# Binder substitutions against a Clonostachys AA1-like domain-containing protein

The target is an AA1-like domain-containing protein from Clonostachys.

Target sequence: MRFATIAASVSVFVAGTQAAGPSARNDPHISDFRLWGSPTCSGTQNYGIWTILQSDTDKCTSLHLNDPTGPSVYGIGLGDISDNFKLFVFVEDDCYGEPIQATLGGCDAAESEWKSFIVRQ

Starting binder sequence: MSEKLKKALEEFLERFPSMSPEERSEESRKFLEENGLSTRYIPDPDAPITEAMKLALAQYIIRQAQ

Backbone model:
Amino acid sequence: MRFATIAASVSVFVAGTQAAGPSARNDPHISDFRLWGSPTCSGTQNYGIWTILQSDTDKCTSLHLNDPTGPSVYGIGLGDISDNFKLFVFVEDDCYGEPIQATLGGCDAAESEWKSFIVRQ
Amino acid sequence: MSEKLKKALEEFLERFPSMSPEERSEESRKFLEENGLSTRYIPDPDAPITEAMKLALAQYIIRQAQ
């Protein structure tokens, strides 16, 4: 009884699922993170995956998916990010207020809701 | 957002229950591309279908089409 076989299968699937959007050669992939309707980044309210390419960095971006009847984002699950970059999340629009640096492999919960983000070096 | 895109989006979301998780992600990417929209945000293939998830995708599309 060992879990080694499962790990090998998972690695193959991850490698095979890189159906990237625009050309990776001239707009490198920087980060992926998940938006959650739960502050524990678990359960049924996994809203989707946001992909950040180099051209998306240094640009404040809205998480305002709750206009005004849409879902609120209470958790951010940072899946990967290039070494020199950081994901900052804000409970205010337009990246106002205190930036909270997202934790790689963790879940960053907001008491009110996450409203904006920026990825930068 | 044009009435043509709005109707297309409504019809597209009606098809979600008939798709597997992987189909939903791939079909969402195709829908966005066919309509000249960014594919940065797509459904997670491991996620169940909920009204909240569909609304999040719809809002992402609406913001691009403003």

All structures and binding outcomes here are computed predictions, and none has been checked by experiment.

## 1. What does Arg63Gln do to the starting binder?

Arg63Gln leaves predicted affinity about the same. In the binder's third helix, Arg63 hydrogen-bonds to target Ser62 and the backbone of target His64, whereas glutamine only grazes target Leu65 and Asn66. New contacts nearby may offset the loss: binder Leu55 meets target Pro71, and binder Gln59 hydrogen-bonds to target Asp67. The starting binder remains the working design.

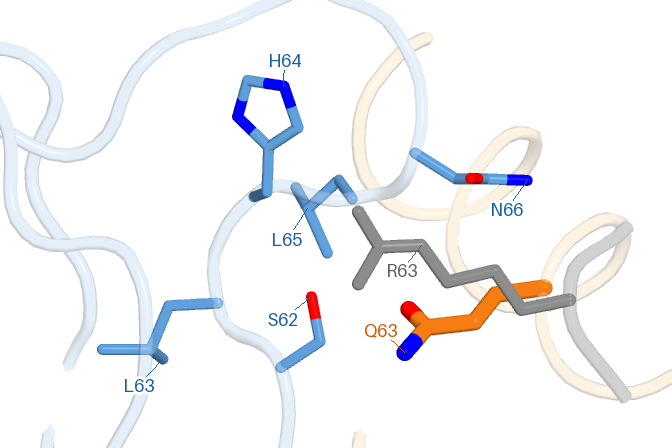
Arg63Gln, with the old side chain in gray, the new one in orange and target residues Ser62 through Asn66 in blue. Only one of the repeated predictions is pictured each time, with dashes for its possible hydrogen bonds; the text counts only contacts that most of the models share.

## 2. How do Asp44Tyr, Ala52Phe and Arg63Val fare together?

This candidate is predicted to bind more weakly and is set aside. Binder loop residue Asp44 forms a salt bridge with target Arg34 and a hydrogen bond to target Asn46, while the uncharged tyrosine merely rests against that arginine. In the binder's third helix, Phe52 adds contact with target Pro71, but Val63 gives up the arginine's hydrogen bonds. The binder shifts and sheds other contacts. Lost polar pairing is a plausible cause, though no substitution is tested alone.

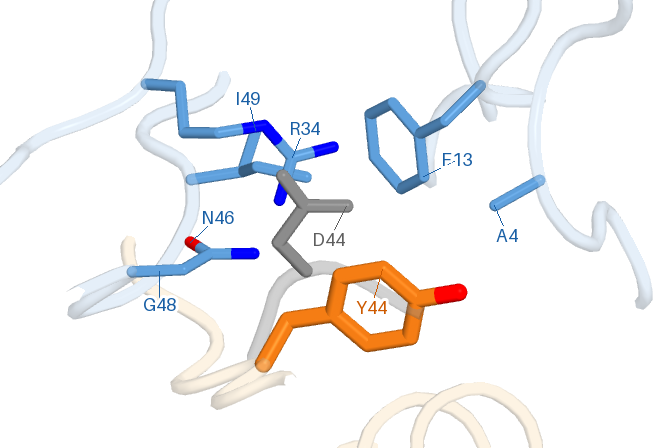
Asp44Tyr, with target residues including Arg34, Asn46 and Ile49.

## 3. What follows from Ile42Ala with Pro43Gln?

Predicted affinity decreases sharply, and the working design stays. In the binder's loop, Ile42 hydrogen-bonds backbone to backbone with Ile49 on a target strand, and Pro43 lightly brushes target Gly48. The candidate cannot be placed reliably on the target. A change in loop shape could be responsible, but there are no dependable new contacts to inspect.

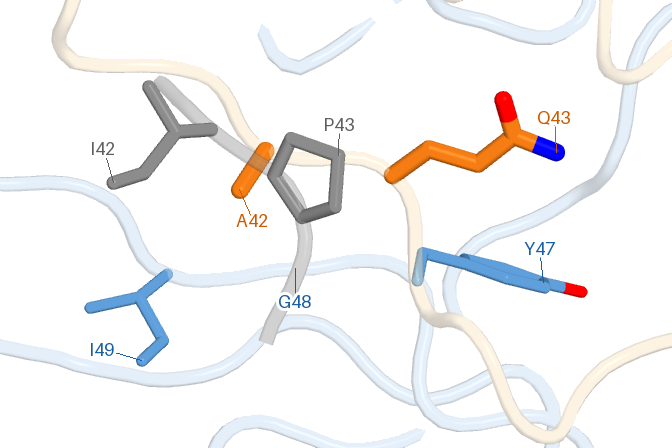
Ile42Ala and Pro43Gln overlaid on the earlier design's pose, beside target Tyr47, Gly48 and Ile49.

## 4. What happens with Ile42Thr and Gln59Arg?

The pair underperforms badly in silico and is dropped. Threonine makes the binder's strand-pairing position more polar, while arginine adds a charge to its third helix, where Gln59 lies against target Leu65. No trustworthy binding arrangement emerges, so the contacts cannot show which substitution matters.

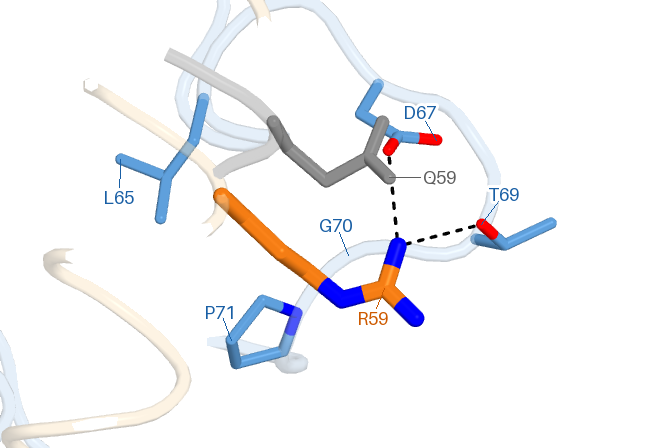
Gln59Arg near target Leu65, Asp67, Thr69, Gly70 and Pro71.

## 5. How does the binder respond to Pro43Asn and Arg63Tyr?

It is predicted to bind far more weakly, so neither is kept. The binder gives up a loop proline and the arginine that bonds to target Ser62 and His64, and its placement becomes uncertain. Since glutamine is tolerated at binder position 63, suspicion leans toward the proline's removal, although a bulky tyrosine could carry its own cost.

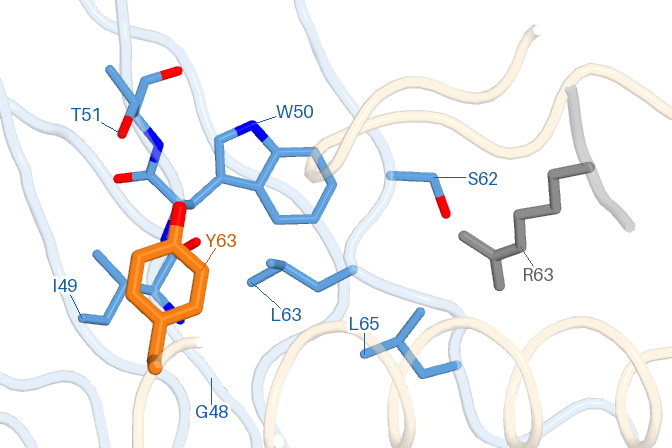
Arg63Tyr overlaid on the earlier design's pose, with target residues including Trp50, Ser62 and Leu65.

## 6. What is the effect of Ile42Phe with Thr50Tyr?

The combination is computed to be strongly unfavorable and is not adopted. Both substitutions put aromatic rings in the binder's loop, one where it pairs with target Ile49 and one where it skims target Thr44. The extra bulk may disturb the loop, but without a credible model of the complex this remains a guess.

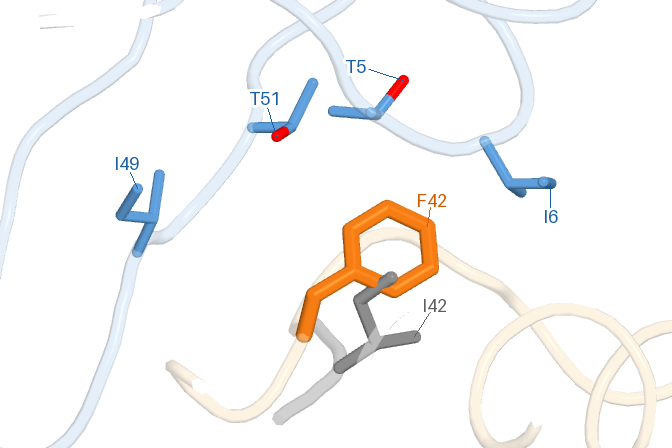
Ile42Phe with target Thr5, Ile6, Ile49 and Thr51.

## 7. Where do Leu5Phe and Ile42Thr lead?

They are expected to reduce affinity greatly, and the working design is unchanged. Leu5, in the binder's first helix, has no lasting contact with the target. As with the earlier candidate carrying Ile42Thr, no reliable complex is found. The repetition casts suspicion on threonine opposite target Ile49, though each case includes a second substitution.

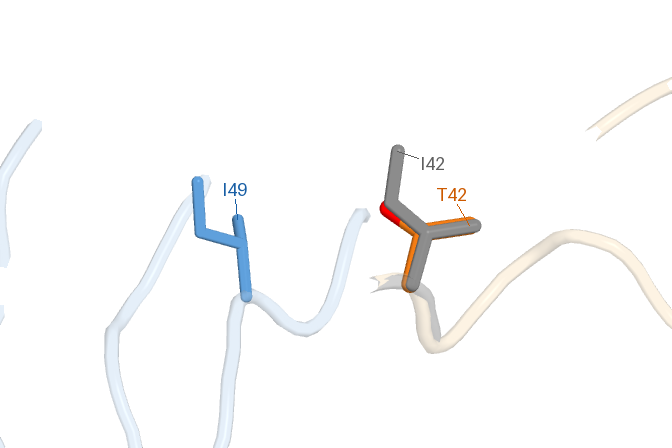
Ile42Thr beside target Ile49.

## 8. What does Pro43His do alone?

Pro43His is predicted to bind far more weakly and is discarded. Binder Pro43 has only a glancing contact with target Gly48, yet replacing it is enough to leave the binding mode unresolved. Proline's ring restricts the backbone, so its likely role is to hold the neighboring residues in a shape that matches the target strand.

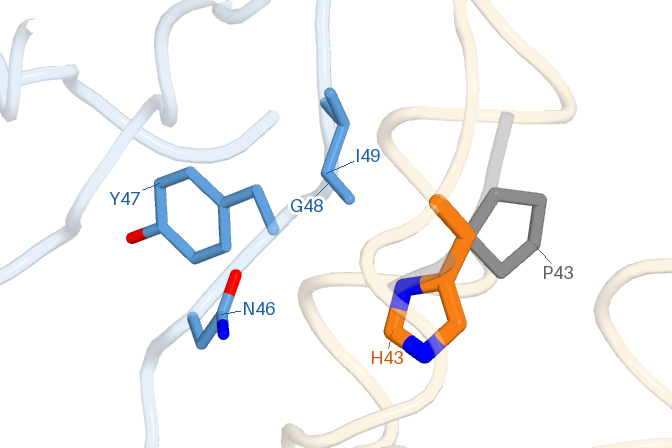
Pro43His overlaid on the earlier design's pose, near target Asn46 through Ile49.

## 9. How do Pro43Arg and Ala56Val compare with the working design?

This candidate underperforms by a wide margin in silico and is left behind. Binder Ala56, in the third helix, fits against target Tyr47 and Pro71, where a branched valine might be crowded. The complex is too uncertain to confirm that, and losing the loop proline could explain the result by itself.

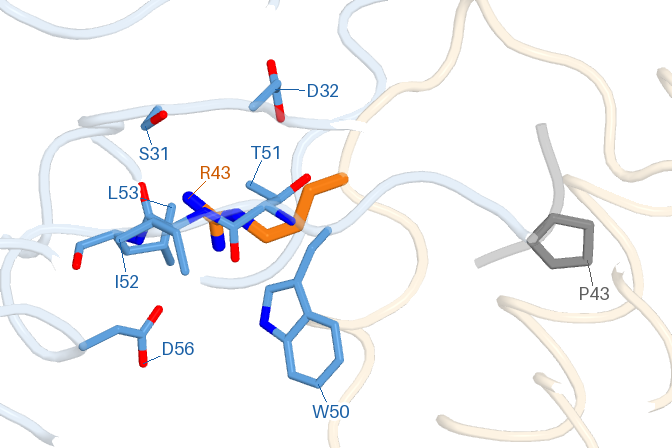
Pro43Arg overlaid on the earlier design's pose, with target residues including Asp32, Trp50, Thr51 and Asp56.

## 10. What comes of Ile42Gln with Leu55Lys?

Predicted affinity increases, and this candidate becomes the working design. Binder Gln42 preserves the backbone bond to target Ile49. In the binder's third helix, Leu55 only skims target Thr69 and Pro71, and lysine makes no persistent contact, so a polar side chain may suit the spot.

Elsewhere, binder Asp46 gains a salt bridge with target Arg34 and binder Asp44 settles against the same arginine, while binder Pro48 leaves target Thr44. The benefit may therefore be indirect, and it cannot be assigned to either substitution.

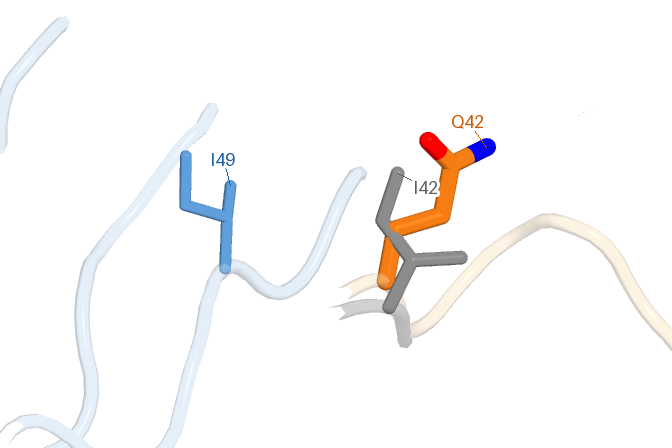
Ile42Gln beside target Ile49.

## 11. What changes with Pro45Ile?

Pro45Ile is computed to be highly unfavorable, so the proline stays. This binder loop residue just reaches target Ile49, and isoleucine finds no stable partner. Binder Asp46 loses its salt bridge with target Arg34, and binder Asp44 no longer nestles against that arginine. Binder Tyr41 trades packing against target Tyr47 for Ile49, and binder Gln64 meets target Trp50. This proline, too, appears to organize the loop.

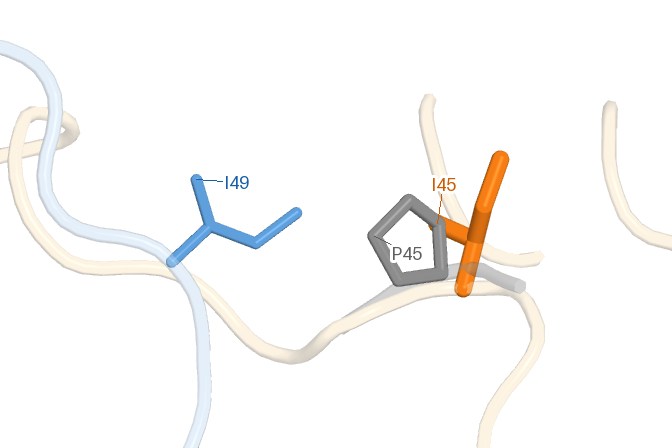
Pro45Ile near target Ile49.

## 12. What is the result of Tyr41Phe with Met53Asn?

Predicted affinity is essentially unchanged, and the working design is retained. Binder Phe41 lacks the hydroxyl that bonds to the backbone of target Tyr47, but its ring lies among target Leu35 and Tyr47 through Trp50. In the third helix, binder position 53 exchanges packing against target Tyr47 for a hydrogen bond to the backbone of target Thr44. Binder Pro48 regains contact with that threonine, while binder Asp46 loses its salt bridge. Gains and losses may cancel.

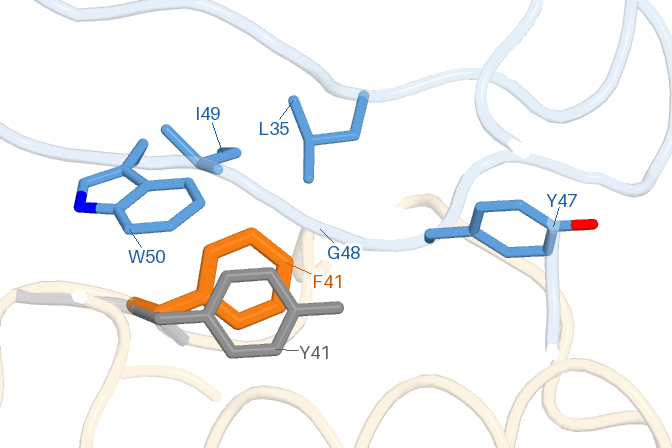
Tyr41Phe among target Leu35, Tyr47, Gly48, Ile49 and Trp50.

## 13. How does a candidate with Gln42Asp and Gln64Tyr perform?

It underperforms severely in silico and is not carried forward. Binder Gln42 pairs with the backbone of target Ile49, while binder Gln64, late in the third helix, has no regular target partner. The candidate has no well-defined position on the target. Aspartate tends to be a poor fit for extended, strand-like backbones, which is one possible reason.

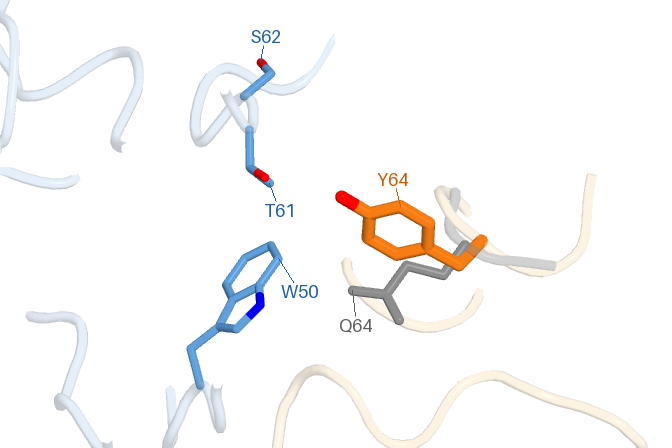
Gln64Tyr overlaid on the earlier design's pose, near target Trp50, Thr61 and Ser62.

## 14. What do Gln42Leu, Lys55Asn and Gln59Tyr do together?

The candidate is predicted to bind more tightly, and all three enter the working design. Binder Leu42 keeps the backbone bond to target Ile49, and binder position 55 still has no consistent contact. Where binder Gln59 made only faint contacts, tyrosine lies against target Leu65, Gly70 and Pro71 and hydrogen-bonds to the backbone of target His64.

The binder also repositions, bringing its Arg63 into a salt bridge with target Asp67 and its Tyr41 against target Ile49. Fuller coverage of the target loop plausibly helps, although the substitutions' contributions cannot be separated.

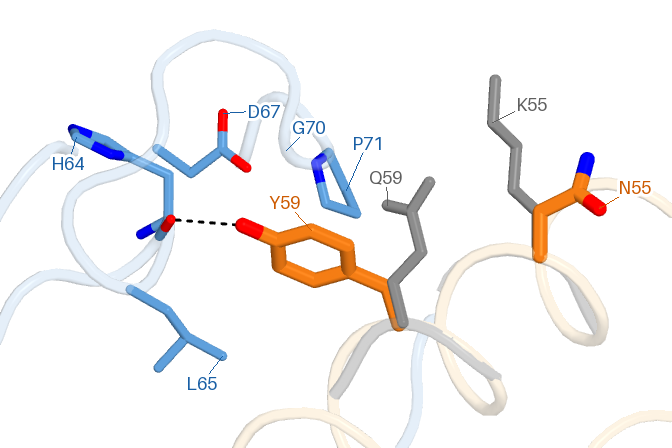
Gln59Tyr and Lys55Asn, with the old binder overlaid on the new pose, near target His64, Leu65, Asp67, Gly70 and Pro71.

## 15. What does Pro43Arg do on its own?

Predicted affinity decreases steeply, and the substitution is rejected. Binder Pro43 has only marginal contact with target Ile49, but the arginine variant yields no convincing complex. Glutamine, asparagine, histidine and arginine here all accompany the same result, supporting the inference that proline's backbone constraint is what matters.

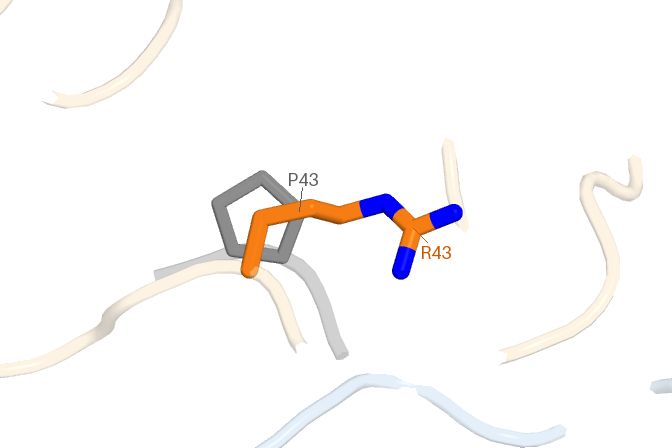
Pro43Arg, with no target residue close enough to be drawn.

## 16. How do Ser25Glu, Arg40Pro and Leu42Tyr affect the binder?

The set is expected to reduce affinity substantially and is not kept. Binder position 25, in the second helix, has no sustained target contact either way, and binder Tyr42 retains the backbone bond to target Ile49. The clearest change is at binder loop position 40: proline keeps the backbone pairing with target Thr51 but forfeits arginine's salt bridges to target Asp27 and Asp56 and its contact with target Leu53. Leaving that acidic patch unpartnered probably contributes.

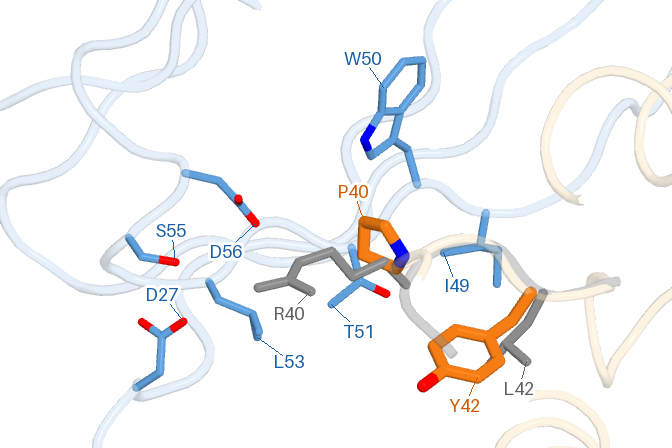
Arg40Pro and Leu42Tyr, with target residues including Asp27, Ile49, Thr51, Leu53 and Asp56.

## 17. What happens with Tyr41Ala and Leu57Met?

This candidate is predicted to bind much more weakly, so the working design stands. Binder Tyr41 covers target Leu35 and Tyr47 through Trp50, whereas alanine scarcely reaches target Ile49 and Trp50. Binder position 57, in the third helix, stays at the fringe of target Tyr47. Given that the Phe41 candidate holds level, the missing aromatic ring is the likeliest cause.

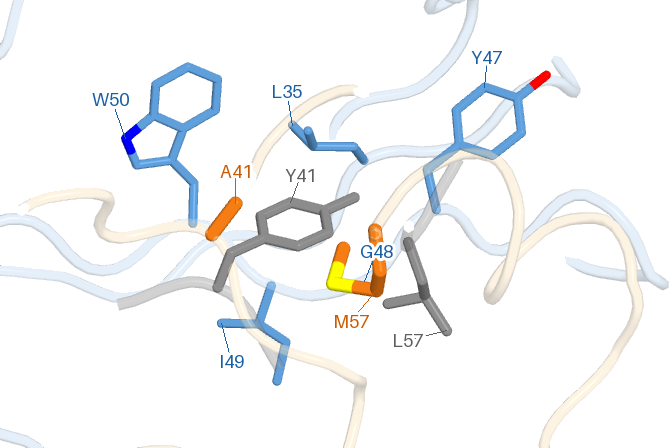
Tyr41Ala and Leu57Met beside target Leu35 and Tyr47 through Trp50.

## 18. What is the effect of Tyr59Arg?

Tyr59Arg outperforms the working design in silico and replaces it. Binder position 59 exchanges tyrosine's packing and its bond to target His64 for a salt bridge with target Asp67 and a hydrogen bond to target Thr69. A long, positive side chain seems to suit this target loop.

The binder shifts, losing contacts that include those to target Thr44 and Gln45, while its Arg40 meets target Trp50 and its Ala52 and Met53 meet target Tyr47. The result also suggests that arginine was not the main problem when paired with Ile42Thr, though the surrounding sequence differs.

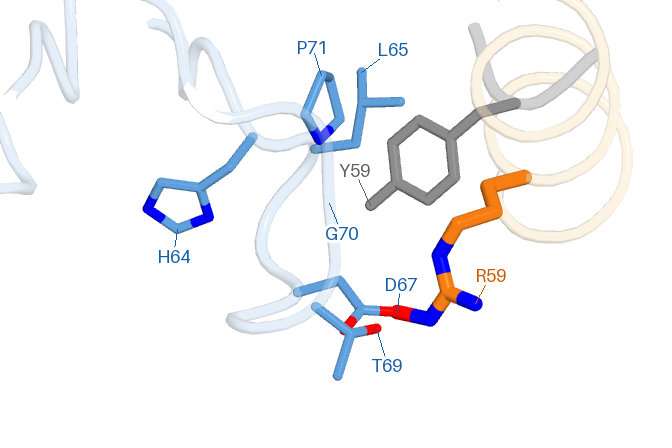
Tyr59Arg with target residues including Leu65, Asp67, Thr69 and Pro71.

## 19. What do Phe16Tyr and Asn55Lys do?

They are expected to enhance affinity, and both join the working design. Neither binder position 16, in the first helix, nor 55, in the third, holds a steady target contact before or after. Binder Arg59 gains contact with target Leu65 and binder Arg63 bonds to the backbone of target His64, while target Arg34 loses its packing with binder Asp44 and its salt bridge with binder Asp46. These mixed changes do not clearly explain the gain.

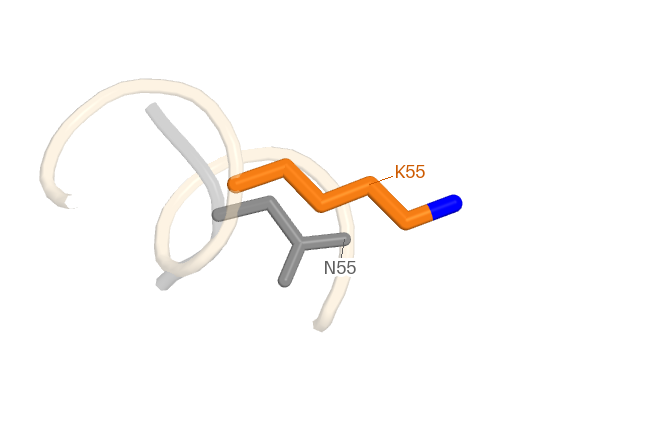
Asn55Lys, with no target residue close enough to be drawn.

## What this target wants from a binder

The best design overall is candidate 19, which is predicted to bind far more tightly than the starting binder and differs from it by Phe16Tyr, Ile42Leu, Leu55Lys and Gln59Arg.

Final binder sequence: MSEKLKKALEEFLERYPSMSPEERSEESRKFLEENGLSTRYLPDPDAPITEAMKKALARYIIRQAQ

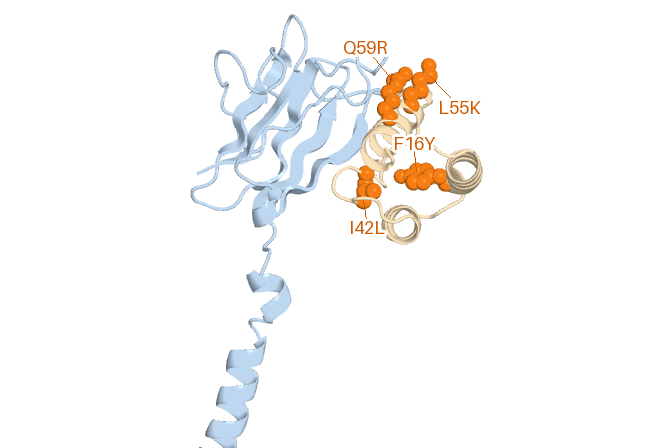
The whole final complex, with the target in pale blue, the binder in pale orange and side chains that differ from the start as orange spheres.

The predictions favor a binder loop that pairs its backbone with target Ile49 and Thr51 and presents three kinds of side chain. Binder position 40 is best served by an arginine facing target Asp27 and Asp56, position 41 by an aromatic ring over target Leu35, Tyr47, Gly48 and Trp50, and position 44 by an aspartate facing target Arg34 and Asn46. Binder Pro43 and Pro45 are strongly favored despite their slight contacts, probably because they shape this loop. Leucine or glutamine at binder position 42 appears in improved candidates, although neither is tested alone.

Along the binder's third helix, the favored design sets Ala52, Met53 and Ala56 against the surface formed by target Tyr47, Leu65 and Pro71. Arginine is preferred to tyrosine at binder position 59. It can reach target Asp67, though in the final model it lies against target Leu65 and Asn66. Binder position 63 accepts glutamine as well as arginine, and position 55 can be polar.

The predictions argue against replacing either of those binder prolines. With less certainty, because the substitutions come in combinations, they also disfavor removing the charges at binder positions 40 and 44, removing the ring at 41, or placing alanine, threonine, aspartate or an aromatic residue at 42.